Scientist: The surface this nanobody covers is a mostly helical patch on a DUF2293 domain-containing protein from Hyphomicrobiales, where acidic side chains lie beside aromatic and aliphatic ones.

The target sequence is: MTTHKQRAIAKALTALLPAAPFADAEEIRRAATAPHMKHLPPTIALWLATIAYIRHTYTDYDSLRDEGYDKDSARHFTCDAINEKLAEWNATRYLDPNEREE

The starting nanobody is: EVQLVESGGRLVRTGGSLRLSCAASGRTFKIYFMGWFRQAPGKEREVVAAIYYRYGSTWHADFVKGRFTISRDNAKNTVYLQMNSLKPEDTAVYYCAARVRSSPGVFDKYWGQGTQVTVSS

Predicted structure:
């Protein structure tokens, strides 16, 4: 990941999640700058990293999966919890409950 | 703390219908998710259907789609499982479970005692 792209991700993070706690923001930034993300535009890498981080850290998604709910259902059932966390962090983008996630 | 009481399980004939109820009491305002599970003799417990309390979103396992329907009465803190076109393989103890949000990132799960459903051929 180039220094220019890393700086773009950091700037986009501040815009997307202005009230995210420092520890959460640092984990999200690290995930968005991971090698497997280097082919993605900064805003897309950041968004995917944000949603994945919140889903696994602040919802019961993993517990639902362990109980036998399929991926699409577990994502559907945790969508509101993700949006509640995004709202708590004063985010500028939210997950659409009717949109399929990647 | 949340207490769950299932009712409505009984003996029914193949092709019949049955409605299970799960009444919640205690600190029910913290319940955000309820599901129905079943366990047949010698088998693992399996999820049947679930409902998300805030928006009423529902999910049904493939083996019951078109036959079972989960629903909720918000005023009575009660969740139902309408079971139609019953088959002998639906014979099991049916459990309801509730998920309660204790704090951000912390979830607790409570189980009912179960209700027996027996489907005769």
């Amino acid at each position: 990941m180039t220094t220019h792209k890393q700086r773009a991700i950091a700037k986009a993070l501040t815009a997307l999640l202005p009230a995210a706690p420092f520890a959460d923001a640092e984990e999200i930034r690290r995930a968005a700058t991971a090698p497997h993300m280097k082919h993605l535009p900064p805003t897309i890498a950041l968004w995917l990293a944000t949603i994945a981080y919140i889903r696994h850290t602040y919802t019961d998604y993993d517990s639902l999966r362990d109980e036998g709910y399929d991926k699409d259902s577990a994502r559907h059932f945790t969508c509101d919890a993700i949006n509640e966390k995004l709202a708590e962090w004063n985010a500028t983008r939210y997950l659409d409950p009717n949109e399929r996630e990647e | 703390e949340v207490q769950l009481v299932e009712s409505g399980g009984r003996l029914v004939r193949t092709g019949g219908s049955l409605r299970l109820s799960c009444a919640a009491s205690g600190r029910t305002f913290k319940i955000y998710f309820m599901g129905w599970f079943r366990q047949a003799p010698g088998k693992e417990r399996e999820v049947v259907a679930a409902i998300y309390y805030r928006y009423g979103s529902t999910w049904h396992a493939d083996f019951v789609k078109g036959r079972f329907t989960i629903s909720r009465d918000n005023a009575k803190n009660t969740v139902y499982l309408q079971m139609n076109s019953l088959k002998p393989e639906d014979t099991a103890v049916y459990y309801c479970a509730a998920r309660v949000r204790s704090s951000p990132g912390v979830f607790d799960k409570y189980w009912g005692q179960g209700t027996q459903v027996t489907v005769s051929s």

How do they meet?

Colleague: The structures and outcomes here are all computed, so each verdict reflects a model's assessment of the interface and no experiment. Numbering runs sequentially along each chain, without an antibody scheme. The binder's CDR1 lies against target D60, L64, Y69 and F77, and CDR2 reaches from Y69 to E84. CDR3 supplies salt bridges, while framework residues cover target E67, G68 and Y69. Each variant is compared with the reference, the best design so far.

Scientist: What does F33Y do in the binder's CDR1?

Colleague: It is predicted to impair binding severely. F33 rests against target L64, Y69 and F77, whereas the tyrosine variant cannot be placed reliably. An added hydroxyl may be poorly tolerated in such nonpolar surroundings.

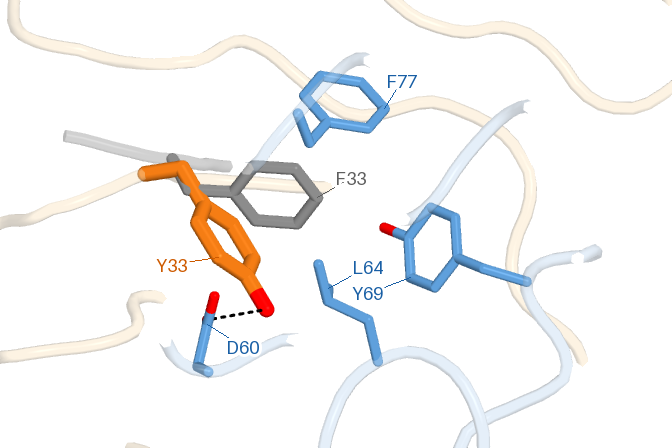
F33Y beside target D60, L64, Y69 and F77, with the old side chain gray, the new one orange and target residues blue. In every panel, a dashed line is a polar contact in that particular model; the discussion ignores those that don't recur across predictions.

Scientist: And F33I?

Colleague: Binding is predicted to improve, and this becomes the reference. Isoleucine keeps target L64 and F77 but leaves Y69, while binder Y52, R54 and Y55 gain polar interactions with target D80. A smaller hydrophobic residue may let CDR2 settle more favorably.

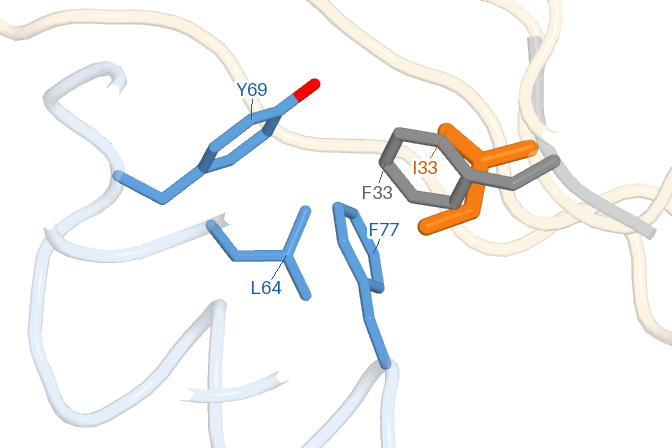
F33I with target L64, Y69 and F77.

Scientist: What about R99H in CDR3?

Colleague: That is predicted to impair binding greatly. R99 forms salt bridges with target D60 and E67, hydrogen-bonds to S63 and touches L64. Histidine is shorter and mostly neutral, so it probably cannot span those acids, and no dependable binding arrangement emerges.

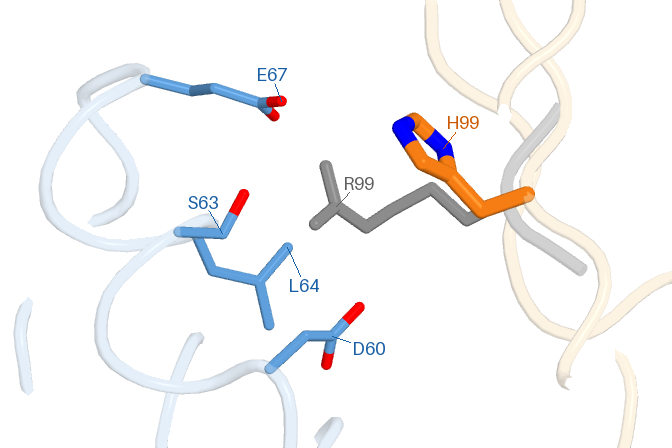
R99H overlaid on the earlier pose, with target D60, S63, L64 and E67.

Scientist: And the pair Y55K+R99H?

Colleague: Together they are predicted to impair binding. In CDR2, K55 replaces tyrosine's hydrogen bond and packing at target D80 with salt bridges to D80 and E84. The binder shifts, and H99 lies against target E67 and Y69, hydrogen-bonding to the latter. The loss is milder than with R99H alone, suggesting that lysine partly compensates.

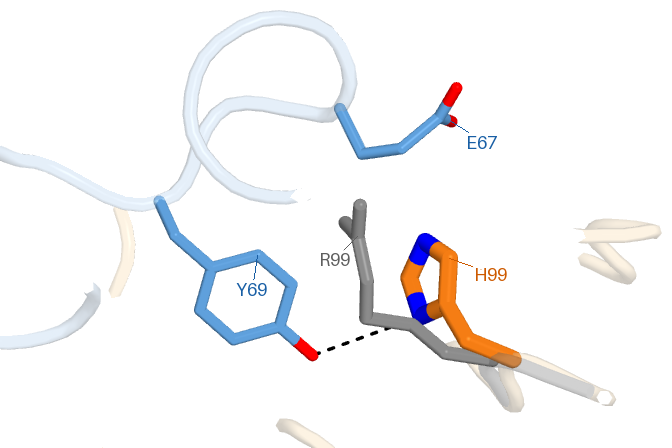
R99H with target E67 and Y69, the old binder overlaid on the new pose.

Scientist: How does Y52R fare in CDR2?

Colleague: It is predicted to impair binding. Y52 contacts target F77 and hydrogen-bonds to D80. Arginine keeps F77, adds H76 and pairs with D80, but binder R54 and Y55 lose their polar links to that acid. It may be competing with its own neighbors.

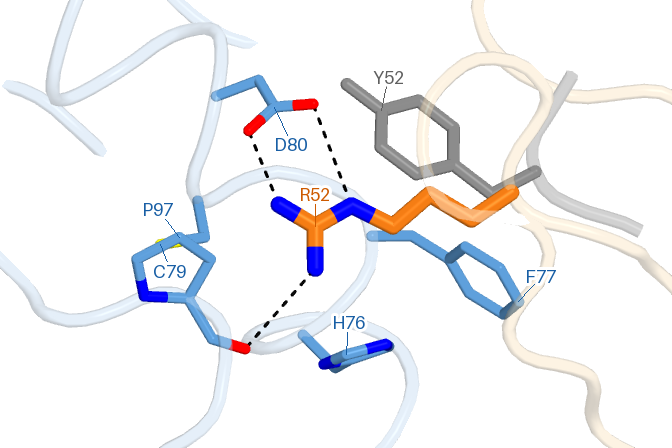
Y52R with target H76, F77 and D80.

Scientist: What happens with Y32D+R99G?

Colleague: This combination is predicted to impair binding sharply, leaving no trustworthy pose. It removes the CDR1 tyrosine that hydrogen-bonds to target D60, along with the arginine bridging D60 and E67. Charge repulsion is plausible, but neither mutation can be blamed separately.

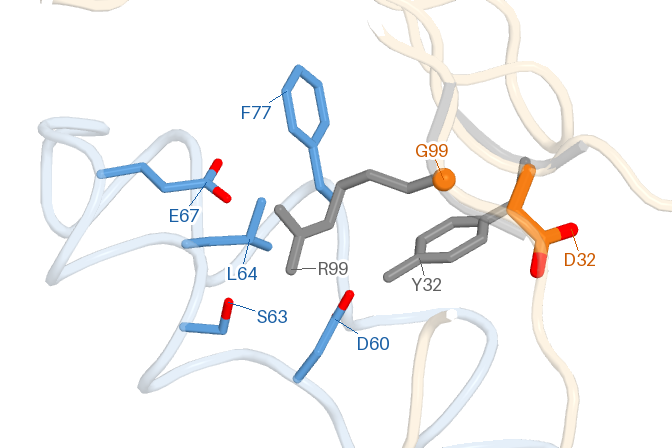
Y32D+R99G overlaid on the earlier pose, with target D60, S63, L64, E67 and F77.

Scientist: And Y32T alone?

Colleague: Predicted binding is essentially unchanged, so the reference stays. Threonine loses the hydrogen bond to target D60 and finds no lasting partner. The binder shifts, bringing its I33 and F37 against target Y69, which may offset the loss.

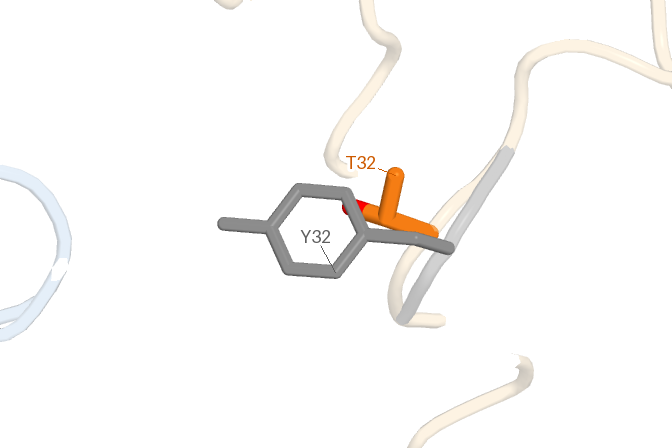
Y32T, the old binder overlaid on the new pose, with no target residue near enough to draw.

Scientist: What about I33W+Y52N?

Colleague: They are predicted to impair binding drastically. I33 touches target L64 and F77, and Y52 touches F77 and D80, but the variant has no reliable placement. Tryptophan could crowd the patch and asparagine could cover it poorly, though their effects are not separated.

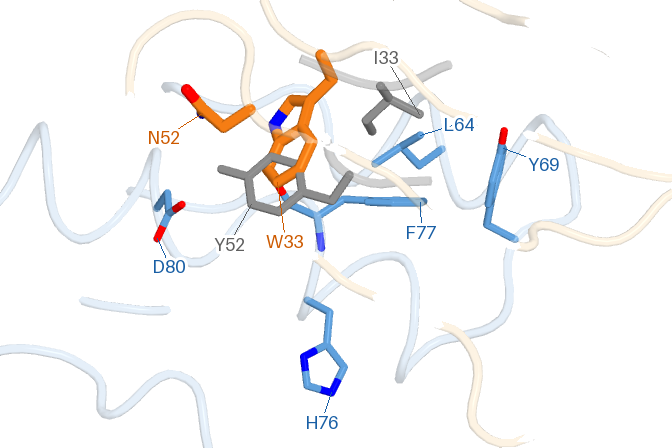
I33W+Y52N with target L64, Y69, H76, F77 and D80.

Scientist: What does W59L do in CDR2?

Colleague: Leucine there is predicted to impair binding. It still meets target Y69, S73 and F77, but lacks tryptophan's hydrogen bond to S73, and binder Y55 loses its bond to target D80. Leucine's shape may fit this surface less well.

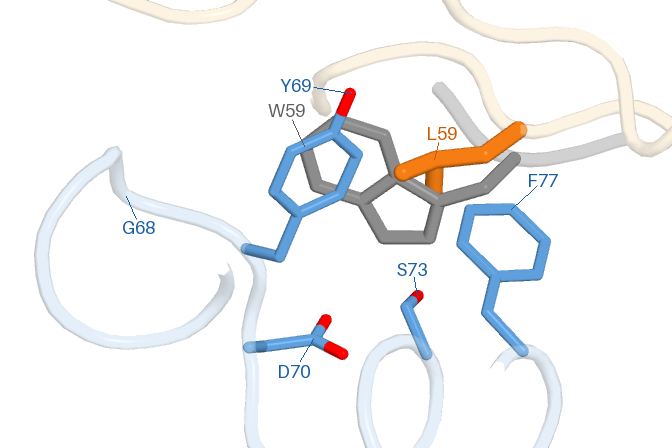
W59L with target Y69, S73 and F77.

Scientist: And Y52L?

Colleague: Predicted binding stays about level, and the mutation is not kept. Leucine retains target F77 and gives up D80 as the binder repositions. Hydrophobic coverage of F77 may suffice here, provided no positive charge comes with it.

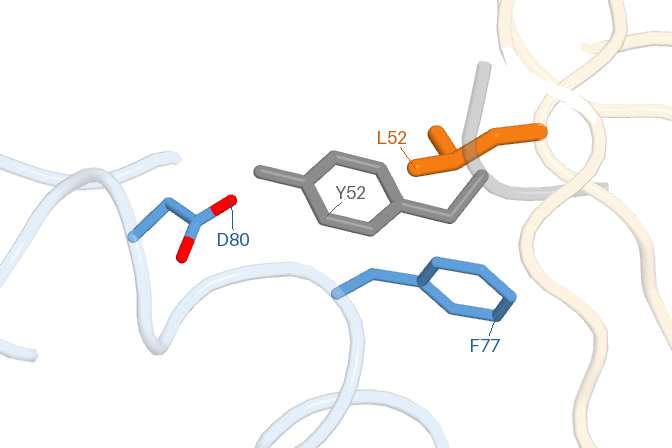
Y52L with target F77 and D80.

Scientist: How about Y32N?

Colleague: It is predicted to impair binding. The hydrogen bond to target D60 gives way to one with the backbone of F77, and binder K109 loses packing against target E67. Since threonine drops the D60 bond without penalty, that loss alone does not explain the result.

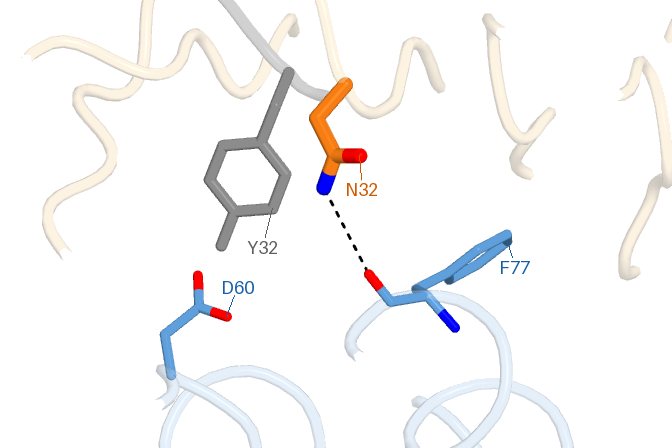
Y32N with target D60 and F77.

Scientist: What does R99L do?

Colleague: It leaves predicted binding much the same, so R99 remains. The salt bridges to target D60 and E67 disappear, but in a shifted pose leucine lies against E67 and Y69. Nonpolar packing can apparently substitute for the charged network when the binder moves.

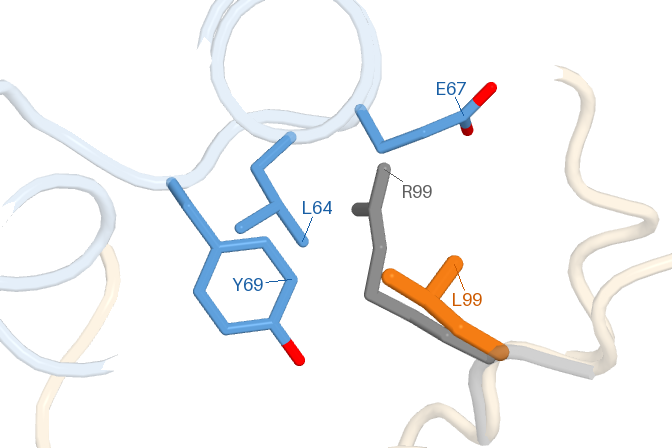
R99L with target L64, E67 and Y69, the old binder overlaid on the new pose.

Scientist: And G105L in CDR3?

Colleague: This is predicted to improve binding, and it joins F33I in the reference. Glycine only grazes target Y58, while leucine rests on Y58 and T59, probably covering surface that was unused. Elsewhere, binder I33 and F37 gain target Y69, although binder Y32 loses its bond to target D60.

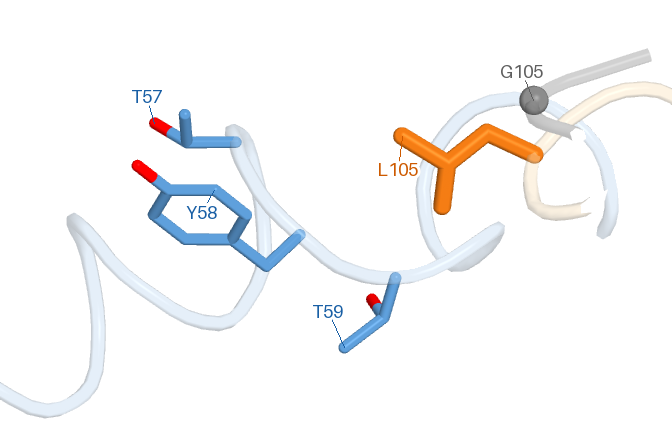
G105L with target T57, Y58 and T59, the old binder overlaid on the new pose.

Scientist: What about W59I+F107Y?

Colleague: The pair is predicted to improve binding, and both are carried forward. In the outgoing reference, W59 touches target D70, D72, S73, H76 and F77, whereas I59 sits on Y69, S73 and F77. In CDR3, Y107 keeps phenylalanine's contact with target D60 and adds T59. Binder Y32 also regains its hydrogen bond. Either mutation, or both, could be responsible.

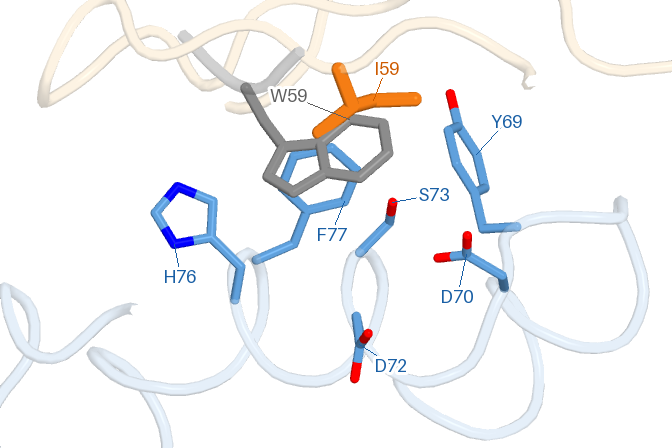
W59I with target Y69, D70, D72, S73, H76 and F77.

Scientist: How does Y52R behave on this reference?

Colleague: Again it is predicted to impair binding. Arginine keeps target F77, loses H76 and turns the hydrogen bond with D80 into a salt bridge. Binder R54 and Y55 once more lose their bonds to that acid, which supports the idea of competition.

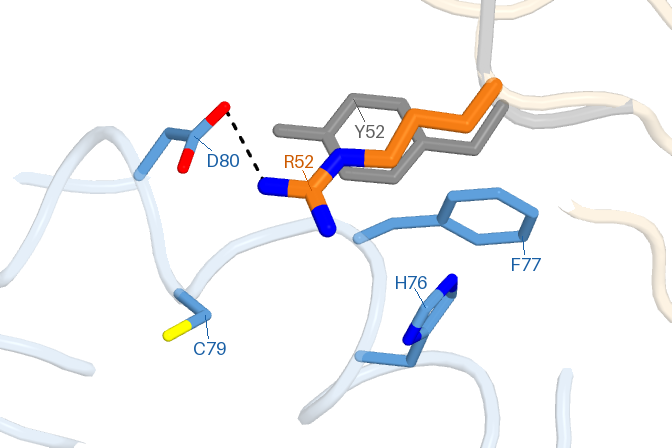
Y52R with target H76, F77, C79 and D80.

Scientist: And R99H in this setting?

Colleague: It is predicted to impair binding, though less severely than it does alone on the earlier reference. Histidine hydrogen-bonds to target E67, but the salt bridges and the contacts with S63 and L64 are gone. The mutations added since may cushion the loss.

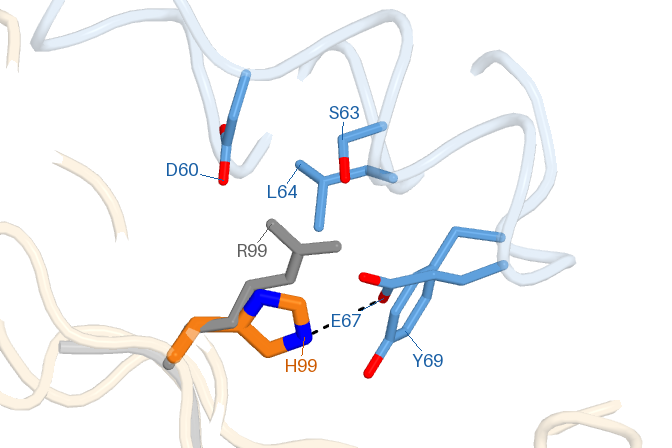
R99H with target D60, S63, L64, E67 and Y69.

Scientist: What does S57D do in CDR2?

Colleague: It makes no appreciable difference to predicted binding and is not adopted. Aspartate hydrogen-bonds to target H76 as serine does, while binder Y52 loses its contact with that histidine. Either small polar residue seems adequate.

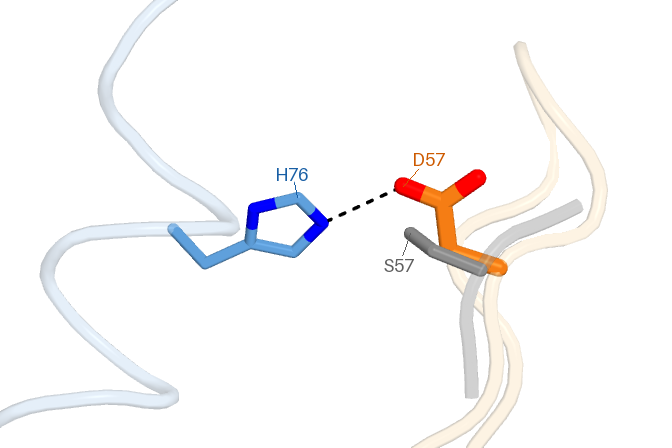
S57D with target H76.

Scientist: Which design is best overall?

Colleague: The one carrying F33I+W59I+G105L+F107Y. These mutations together are predicted to improve binding greatly over the start, with moderate confidence in the modelled interface.

Its sequence is: EVQLVESGGRLVRTGGSLRLSCAASGRTFKIYIMGWFRQAPGKEREVVAAIYYRYGSTIHADFVKGRFTISRDNAKNTVYLQMNSLKPEDTAVYYCAARVRSSPLVYDKYWGQGTQVTVSS

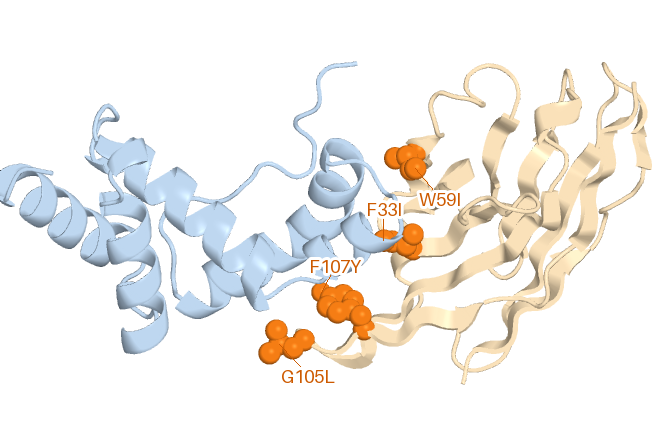
The whole final complex, target pale blue and binder pale orange, with side chains that differ from the start as orange spheres.

Scientist: So what does this target want from a binder?

Colleague: The predictions favor hydrophobic coverage of target Y69 and F77, with polar partners for the nearby acids. At binder position 33, isoleucine does better than phenylalanine, and tyrosine does far worse. Leucine at 105 extends the coverage to target Y58. I59 and Y107 are supported only as a pair, and leucine at 59 falls short of tryptophan.

On the acidic surface, binder R99 links target D60 and E67, with K109 also on E67 and R101 on E84, although those last two binder positions are untested. Leucine can stand in at 99 in a shifted pose, but histidine is consistently disfavored. Binder Y52, R54 and Y55 share target D80, and position 52 accepts tyrosine or leucine. Position 32 tolerates tyrosine or threonine, and 57 serine or aspartate.

The predictions argue against asparagine at 32, the pairs Y32D+R99G and I33W+Y52N, and arginine at 52. Even on an acidic target, a new salt bridge may cost more than it brings if it displaces its neighbors' bonds.